Nanobody design against the ethyl tert-butyl ether degradation protein EthD

Target, EthD from Actinomycetes: MIATDTTGSTDRTDRTDRTDPSDPAAAPARFIVLWERPTDPEAFERHYRDVHIPLAGKIPGLRSYAICDNPLPVRGEPYFRVAELRWDTMDDLRVGIASPEGDATAKDVEELQRYAECRSFVLGPFEELLEGLRG

Starting nanobody, numbered sequentially rather than by an antibody scheme: QVQLVETGGGLVQAGGSLRLSCATSGFISDDNVMGWYRQAPGKERELVASILKGGSTNYADSVKGRFTISRDNAKNTISLEMNSLKPDDTAVYYCNIRDLFNPGDNNWGQGTQVTVSS

Backbone model:
């Protein structure tokens, strides 16, 4: 649980306590990629790990790059891999994506698409629909 | 669909300055990045500087501190102020606009020659 810092913050852009999920400017931004099963999984995986991940790791402002392999289908189309790249804000995501490193990563997606289809989208702030829920 | 027109290129002595401008017309995506690329003979086209609608910029290491990109969102124009020019800056400079999230959806100007004599 991220605690809210209620007062006294200087005008700093590098605060680590981003705890107000209701503030759209403070909410993390996520780039989600859904990979379908590759035609050649060994070649896909070799390129992904040896080329794609190192490229993406250079993107400015990136806080997290995580994957889930073979997510369990509940309804709809099964996927091979879900990837999540995360930044502290939507503006940080835009800066990262627009960088030369972001361009190189996006262009490398074309190489991976020789093996597998993907869908991608960007998530900004979530709207909380229920108050008072406890984990 | 988008047309880009560069102006401001030319010949200048090393240490001099030039200012490039790029005007756009046509439909422009909401999340776009505009920028300048350059290509010297025998080399690949490389990013020089880019700018988001929000004002955030990226610069190639080779031009940091010497070049400044700016953007006028109302006129959909960008400029590149080039100071302390070096012979290595000699290239054709291209204006570019692209969709931030669809990297294959980008548009190029015709290019303007910048030549820096020693």
């Amino acid at each position: 649980m991220i605690a809210t810092d209620t007062t006294g913050s200087t005008d700093r852009t590098d605060r680590t306590d981003r705890t107000d999920p209701s503030d759209p400017a403070a909410a993390p931004a996520r780039f989600i990629v859904l990979w379908e099963r590759p035609t050649d999984p060994e070649a896909f995986e070799r390129h992904y790990r040896d080329v794609h991940i190192p490229l993406a790791g250079k993107i400015p402002g990136l806080r997290s790059y995580a994957i889930c392999d073979n997510p369990l289908p509940v309804r709809g189309e099964p996927y091979f891999r879900v990837a999540e790249l995360r930044w502290d804000t939507m503006d940080d995501l835009r800066v990262g994506i627009a960088s030369p490193e972001g361009d190189a990563t996006a262009k490398d997606v074309e190489e991976l698409q020789r093996y597998a289809e993907c869908r991608s989208f960007v998530l900004g702030p979530f709207e909380e629909l229920l108050e008072g829920l406890r984990g | 669909q988008v047309q880009l027109v560069e102006t401001g290129g030319g010949l200048v002595q090393a240490g001099g300055s030039l200012r490039l401008s790029c005007a756009t017309s046509g439909f422009i995506s909401d999340d776009n990045v505009m920028g300048w690329y350059r290509q010297a003979p025998g080399k690949e086209r490389e990013l020089v500087a880019s700018i988001l609608k929000g004002g955030s910029t990226n610069y190639a290491d080779s031009v940091k501190g010497r070049f400044t990109i700016s953007r006028d969102n109302a006129k959909n124009t960008i400029s590149l102020e080039m100071n302390s020019l070096k012979p290595d800056d000699t290239a054709v400079y291209y204006c570019n606009i692209r969709d931030l999230f669809n990297p294959g959806d980008n548009n190029w100007g015709q290019g303007t020659q910048v030549t820096v004599s020693s």

All structures and binding effects described here were computed, not measured.

Mutant 1. D31N+L100P+F101S altered CDR1 and CDR3. The binder's Asp31 had formed a salt bridge with target Arg94, Leu100 had packed against target Arg94, Ile97 and Ala98, and Phe101 against target Leu93, Ile97 and Val122. This combination greatly weakened the predicted interaction. No reliable pose emerged, plausibly because a charge and much hydrophobic surface were removed together. The starting design remained the parent.

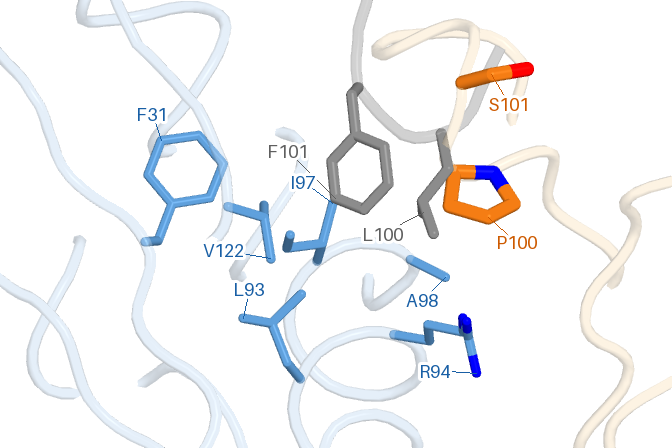
L100P and F101S near target Leu93, Arg94, Ile97, Ala98 and Val122, with old side chains gray, new ones orange and target residues blue. Here and below, any dashes link polar atoms that lie close in one sampled model; the text counts only contacts that most of the models share.

Mutant 2. V33L+L100I+N106S changed the binder's Val33 in CDR1, which lay against target Ala98, along with Leu100 and Asn106, a CDR3 residue without a lasting contact. With these mutations, the modelled binder gripped the target far better and became the parent. Leu33 and Ile100 kept their predecessors' partners, Ser106 stayed free, and the binder's Asp30 now met target Arg94. Reshaped aliphatic side chains may have fitted the helix around target Ala98 more snugly, though no mutation was tested alone.

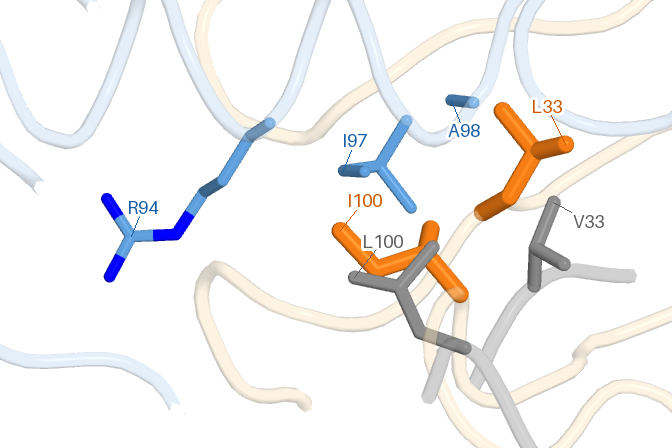
L100I and V33L beside target Arg94, Ile97 and Ala98.

Mutant 3. S56W+N58T+I100W replaced the binder's Ile100 and two CDR2 residues: Ser56, which grazed target Val95, and Asn58, which by now only brushed target Ser99 and Pro100. Predicted target engagement fell far below the parent's. The complex could not be modelled with confidence. Tryptophan may have been too large for the space Ile100 filled against the helix, but the CDR2 changes could also have contributed.

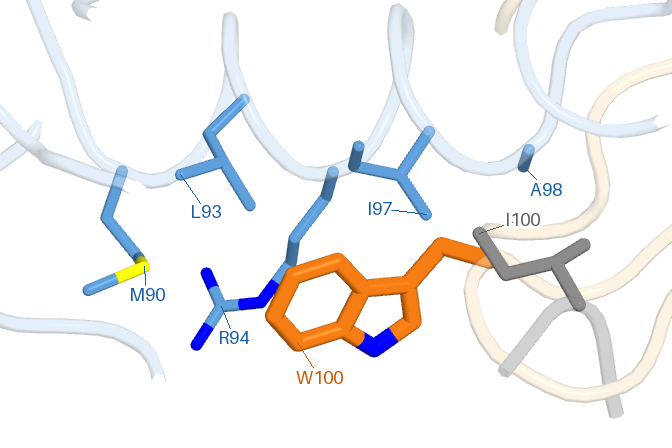
I100W among target Met90, Leu93, Arg94, Ile97 and Ala98.

Mutant 4. N58L changed only the binder's Asn58, in light contact with target Ser99 and Pro100. On this prediction, it made binding weaker, and it was not kept. Leu58 packed against target Pro60, Val95 and Ser99. The binder's framework Leu47 gained contact with target Pro100, Leu52 with target Asp91 and Arg98 with target Ala98, while Asp30 lost target Arg94. These contacts did not explain the decline, and a broader interface was evidently no guarantee of a better prediction.

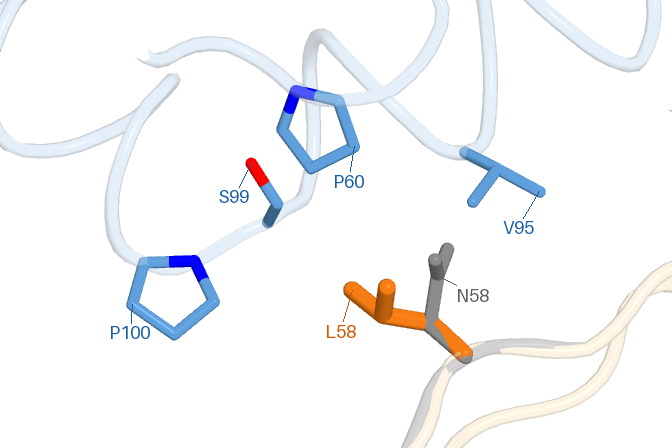
N58L near target Pro60, Val95, Ser99 and Pro100, with the parent laid onto the mutant's pose.

Mutant 5. L52F+R98S+F101K involved the binder's Leu52 in CDR2, which rested on target Arg94, Val95 and Ala98; Arg98 in CDR3, salt-bridged to target Asp103; and Phe101, set against target Phe31, Leu93, Ile97 and Val122. Under these mutations, computed affinity went down sharply, and no dependable pose remained. Serine could not replace the ion pair, and lysine would have brought a charge to a hydrophobic patch, so either was a plausible cause, as was crowding by Phe52.

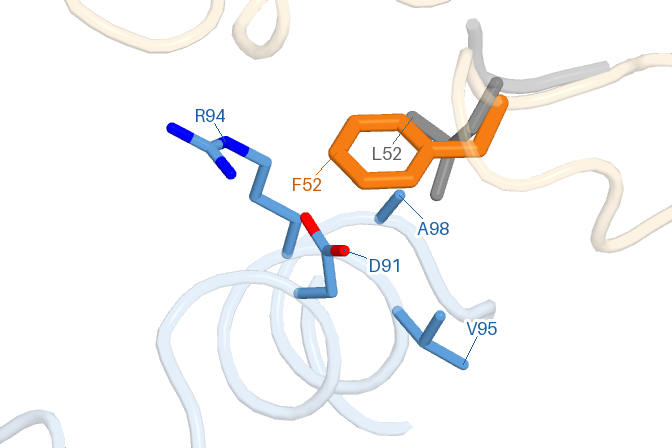
L52F with target Asp91, Arg94, Val95 and Ala98, overlaid on the parent's pose.

Mutant 6. D31F+N58E+R98K changed the binder's Asp31 and Arg98, salt-bridged to target Arg94 and Asp103 respectively, and the lightly engaged Asn58. The variant was predicted to gain affinity and became the parent. In a shifted pose, the binder's Phe31 packed against target Met90, Leu93 and Val122, while Glu58 and Lys98 made no steady contact. The binder's Lys53 came to lie against target Arg94 despite their like charges, and Pro103 met target Asp103. Its Asp30 stopped packing against target Arg94, and Leu33 left target Ala98. Burying an aromatic ring may have outweighed the lost salt bridges, although this mutant alone could not establish that.

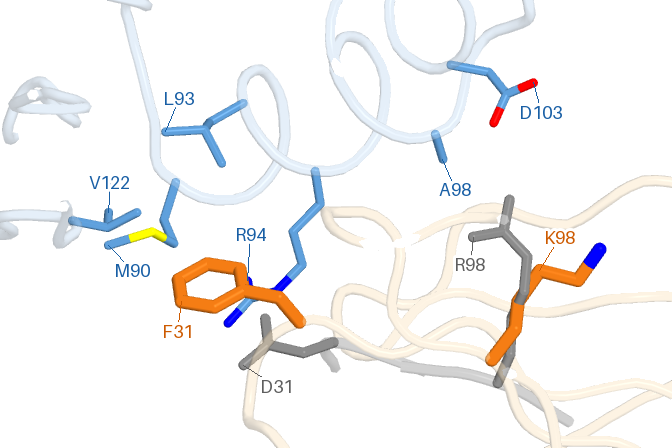
D31F and R98K with target Met90, Leu93, Arg94, Ala98, Asp103 and Val122.

Mutant 7. F31N exchanged the binder's new ring, seated on target Met90, Leu93 and Val122, for a small amide. This single mutation greatly weakened the modelled interaction and was discarded. Asn31 hydrogen-bonded to target Arg94 and the pose moved again: the binder's Asp30 packed against that arginine once more, Lys53 left it, and Pro103 lost target Asp103. The isolated change showed that Phe31 mattered in this parent, probably because a hydrogen bond to an exposed side chain repaid little of the lost hydrophobic burial.

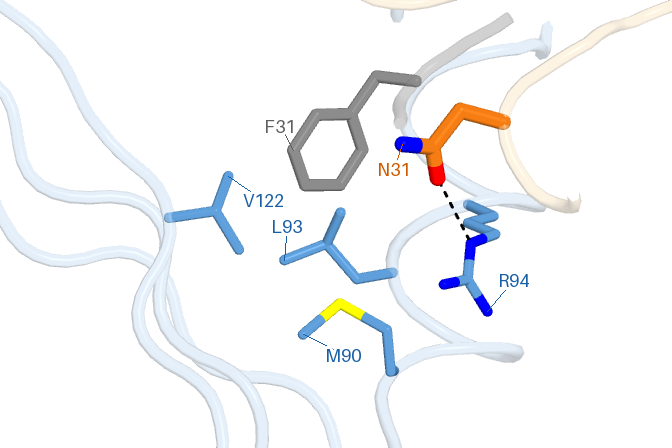
F31N beside target Met90, Leu93, Arg94 and Val122.

Mutant 8. K53I+S56R+F101H replaced the binder's Lys53, next to target Arg94; Ser56, at the edge of target Val95; and Phe101, on target Phe31, Leu93, Ile97 and Val122. With this set, the binder was expected to grip far worse than the parent. Its placement became uncertain. Any relief of repulsion at position 53 may have been outweighed by a smaller, more polar ring at 101, or by Arg56 adding positive charge nearby.

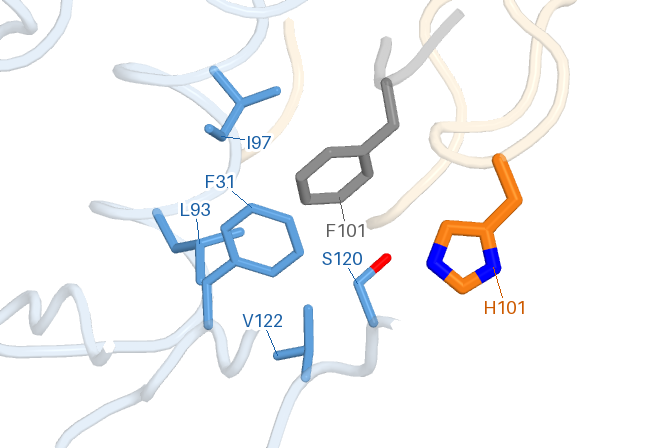
F101H with target Phe31, Leu93, Ile97, Ser120 and Val122, overlaid on the parent's pose.

Mutant 9. K53W+G54I+I100L changed the binder's Lys53 again, its neighbor Gly54, which skimmed target Asp91 and Arg94, and Ile100, on target Arg94, Ile97 and Ala98. The computed effect was a large reduction in target engagement, with no trustworthy pose. Leucine at 100 had made those same contacts in the starting design, so suspicion fell more on CDR2, where added bulk and the loss of a flexible glycine could have distorted the turn.

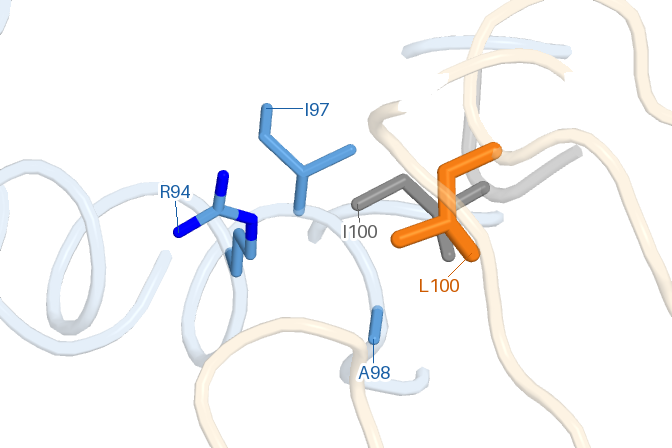
I100L beside target Arg94, Ile97 and Ala98, overlaid on the parent's pose.

Mutant 10. F31L+L52W+P103H touched all three binder loops. Phe31 had covered target Met90, Leu93 and Val122, Leu52 target Arg94, Val95 and Ala98, and Pro103 target Asp103 and Ala106. By this prediction, binding became much weaker. No clear arrangement of the complex was found. Leucine may have underfilled one site while tryptophan overfilled another, and losing proline may have loosened CDR3.

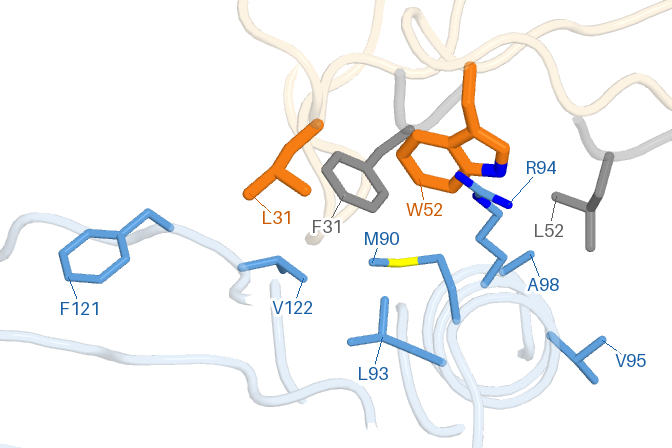
F31L and L52W with target Met90, Leu93, Arg94, Val95, Ala98 and Val122.

Mutant 11. D30S+D99L+I100L altered the binder's Asp30, which in this parent had a backbone hydrogen bond with target Arg94; Asp99 in CDR3, which had no stable target contact; and Ile100. Under these changes, predicted affinity dropped steeply, and no confident model resulted. Removing two acidic residues may have made the binder less suited to the area around target Arg94, or disturbed its own loops, but the parent's contacts offered no firm explanation.

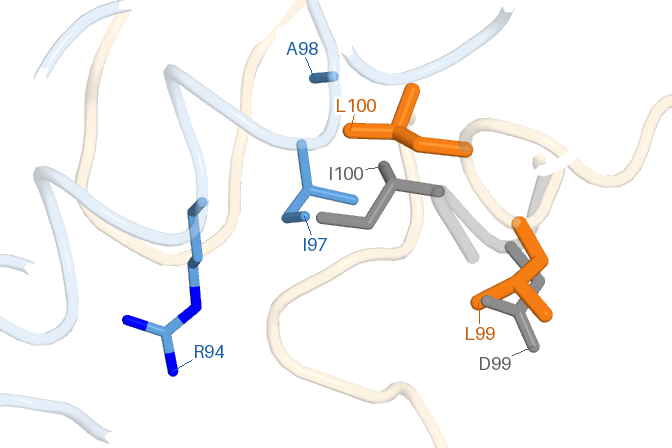
I100L and D99L near target Arg94, Ile97 and Ala98, overlaid on the parent's pose.

Mutant 12. L52R+F101D+P103D put charges in place of the binder's Leu52, on the helix at target Arg94, Val95 and Ala98; Phe101, on the hydrophobic patch around target Ile97; and Pro103, against target Asp103 and Ala106. The variant was predicted to lose much of the parent's affinity and had no settled pose. Each mutation offered a likely reason: arginine near target Arg94, a carboxylate on nonpolar surface, and aspartate near target Asp103.

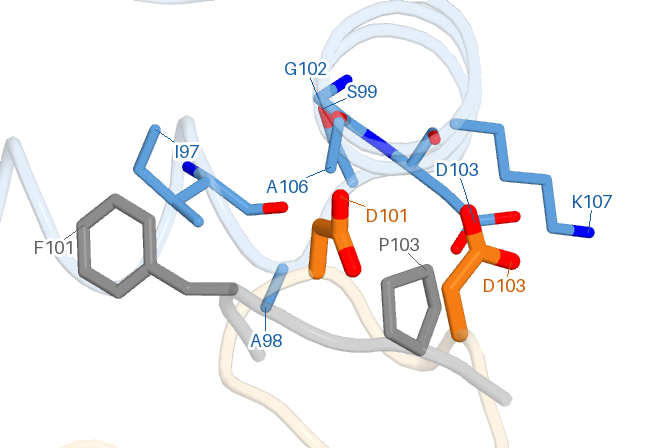
F101D and P103D near target Ile97, Ala98, Asp103, Ala106 and Lys107, overlaid on the parent's pose.

Mutant 13. F31L+G54R+F101L replaced the binder's Phe31 and Phe101, which shared target Leu93 and Val122, and Gly54, which faintly touched target Asp91 and Arg94. The combination severely weakened the computed interaction, leaving no credible pose. Leucine preserved hydrophobicity but perhaps not the reach or flat face of the rings. Arg54 could equally have strained the turn or repelled target Arg94, so a need for aromatic rings remained an inference.

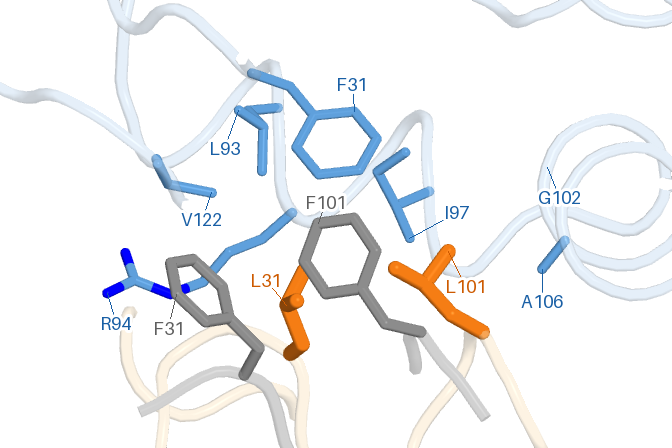
F101L and F31L with target Phe31, Leu93, Arg94, Ile97 and Val122, overlaid on the parent's pose.

Mutant 14. K98R returned the binder's Lys98, which had no persistent target contact, to the starting residue. With it, the modelled binder gripped the target better and became the parent. Arg98 formed a salt bridge with target Asp103 and a hydrogen bond to the backbone of target Ala98, while the binder's Phe101 lost contact with target Leu93. Since lysine carried the same charge, the gain probably came from the reach and multiple hydrogen-bond donors of the guanidinium group. This also suggested that mutant 6 had improved in spite of R98K.

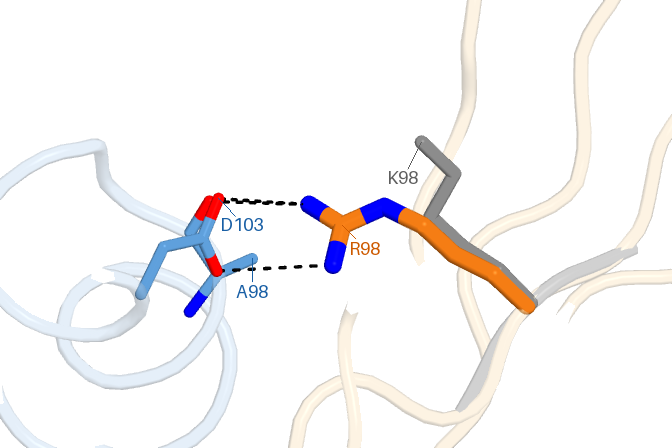
K98R beside target Ala98 and Asp103.

Mutant 15. F31L+I100Y+P103S changed the binder's Phe31, on target Met90, Leu93 and Val122; Ile100, on target Arg94, Ile97 and Ala98; and Pro103, on target Asp103 and Ala106. Predicted engagement was greatly reduced relative to the new parent, and the binder could not be placed reliably. As with tryptophan earlier, a large ring at 100 may not have fitted. F31L had also accompanied a large loss every time, though never on its own.

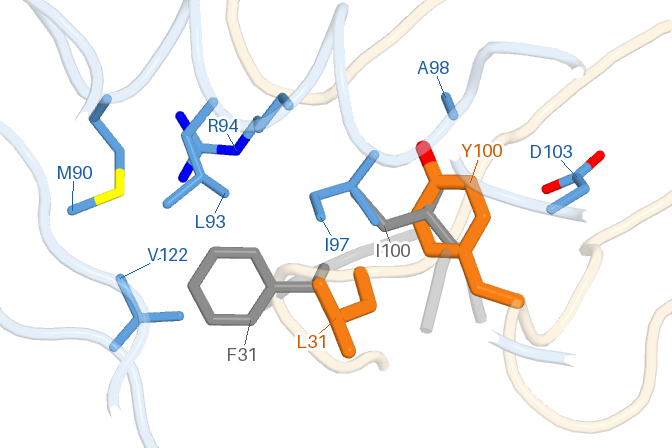
I100Y and F31L with target Met90, Leu93, Arg94, Ile97, Ala98 and Val122, overlaid on the parent's pose.

Mutant 16. I28T+D30S+S106D involved the binder's Ile28 in CDR1 and Ser106 in CDR3, neither in steady contact with the target, and Asp30, now only glancing off target Arg94. On this prediction, the set made binding far weaker, with no well-defined pose. Direct contacts did not account for so large a loss. An effect on loop shape was possible, and D30S was shared with mutant 11.

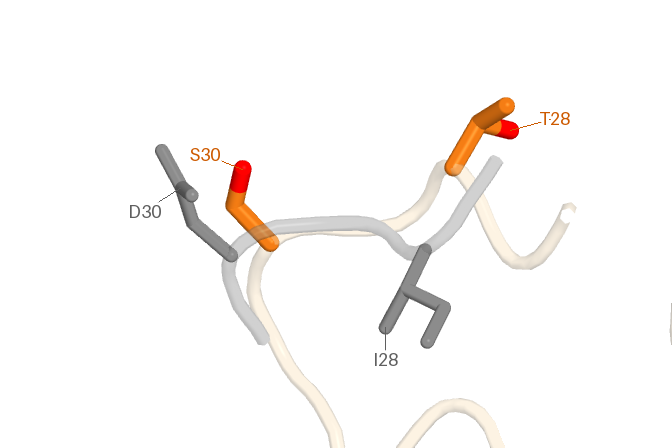
D30S and I28T overlaid on the parent's pose, with no target residue near enough to be drawn.

Mutant 17. D30I+L52Q+S56D replaced the binder's Asp30 and Ser56, in marginal contact with target Arg94 and Val95 respectively, and Leu52, which packed against both and against target Ala98. Under these mutations, expected affinity went down a long way, and the pose was left unresolved. Polar glutamine probably suited the valine and alanine surface less well than leucine, although removing Asp30 again could have mattered too.

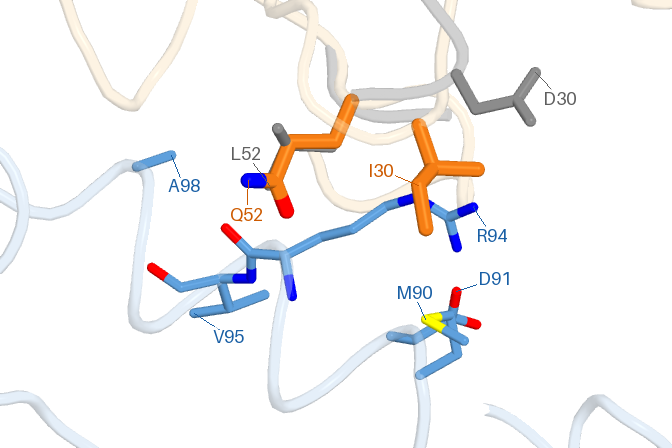
D30I and L52Q with target Met90, Asp91, Arg94, Val95 and Ala98, overlaid on the parent's pose.

Mutant 18. K53W+R98N+P103G changed the binder's Lys53, against target Arg94; Arg98, bonded to target Asp103 and the Ala98 backbone; and Pro103, against target Asp103 and Ala106. The variant was computed to lose affinity heavily, and no convincing pose was obtained. Short, neutral asparagine could not supply the salt bridge associated with the gain in mutant 14. A more flexible CDR3 and a bulkier CDR2 may have added to the loss.

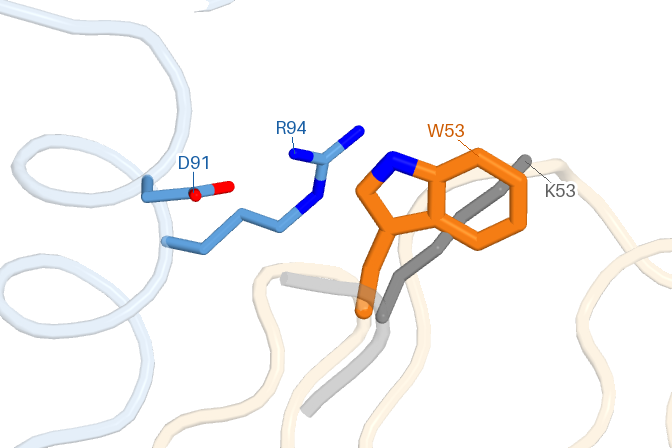
K53W beside target Asp91 and Arg94, overlaid on the parent's pose.

The best design overall was mutant 14, which carried D31F+V33L+N58E+L100I+N106S relative to the start. Its predicted binding was far better than the starting nanobody's, and its interface was modelled with confidence.

Final sequence: QVQLVETGGGLVQAGGSLRLSCATSGFISDFNLMGWYRQAPGKERELVASILKGGSTEYADSVKGRFTISRDNAKNTISLEMNSLKPDDTAVYYCNIRDIFNPGDSNWGQGTQVTVSS

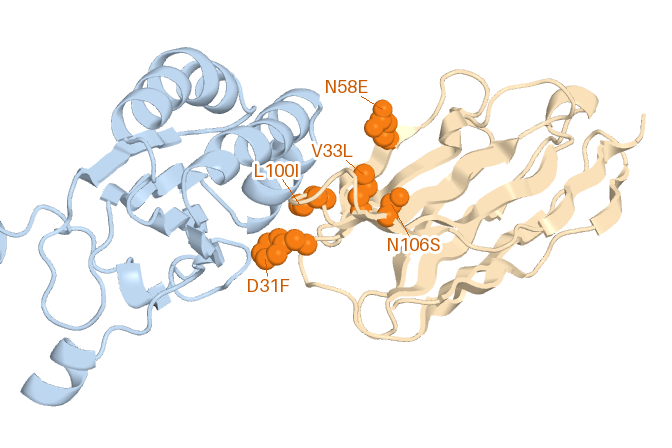
The whole final complex, with the target pale blue, the binder pale orange and side chains that differ from the start as orange spheres.

The predictions favored hydrophobic coverage of the target's helix from Met90 to Ala98 and the adjoining strand residues Phe31 and Val122, with a polar anchor at target Asp103. Single mutations gave the firmest support to two binder residues: Phe31, preferred to asparagine on target Met90, Leu93 and Val122, and Arg98, preferred to lysine for reaching target Asp103 and the Ala98 backbone.

The other preferences rested on contacts and combined mutations. The models favored medium aliphatic side chains in the binder at Leu52 and Ile100, flanking target Arg94 and Ala98; an aromatic ring at Phe101, over target Phe31, Ile97 and Val122; and a compact, rigid Pro103 by target Asp103 and Ala106. The binder's Lys53 was tolerated beside target Arg94, and no mutant that removed it improved the prediction.

On the binder, the predictions argued against large rings at 52 and 100, polar or charged side chains at 52 and 101, asparagine at 31, shorter side chains at 98, and leucine at 58. They also gave reason for caution with Asp30 and Gly54, which had little side-chain contact in the final design but were replaced only in mutants predicted to bind far worse.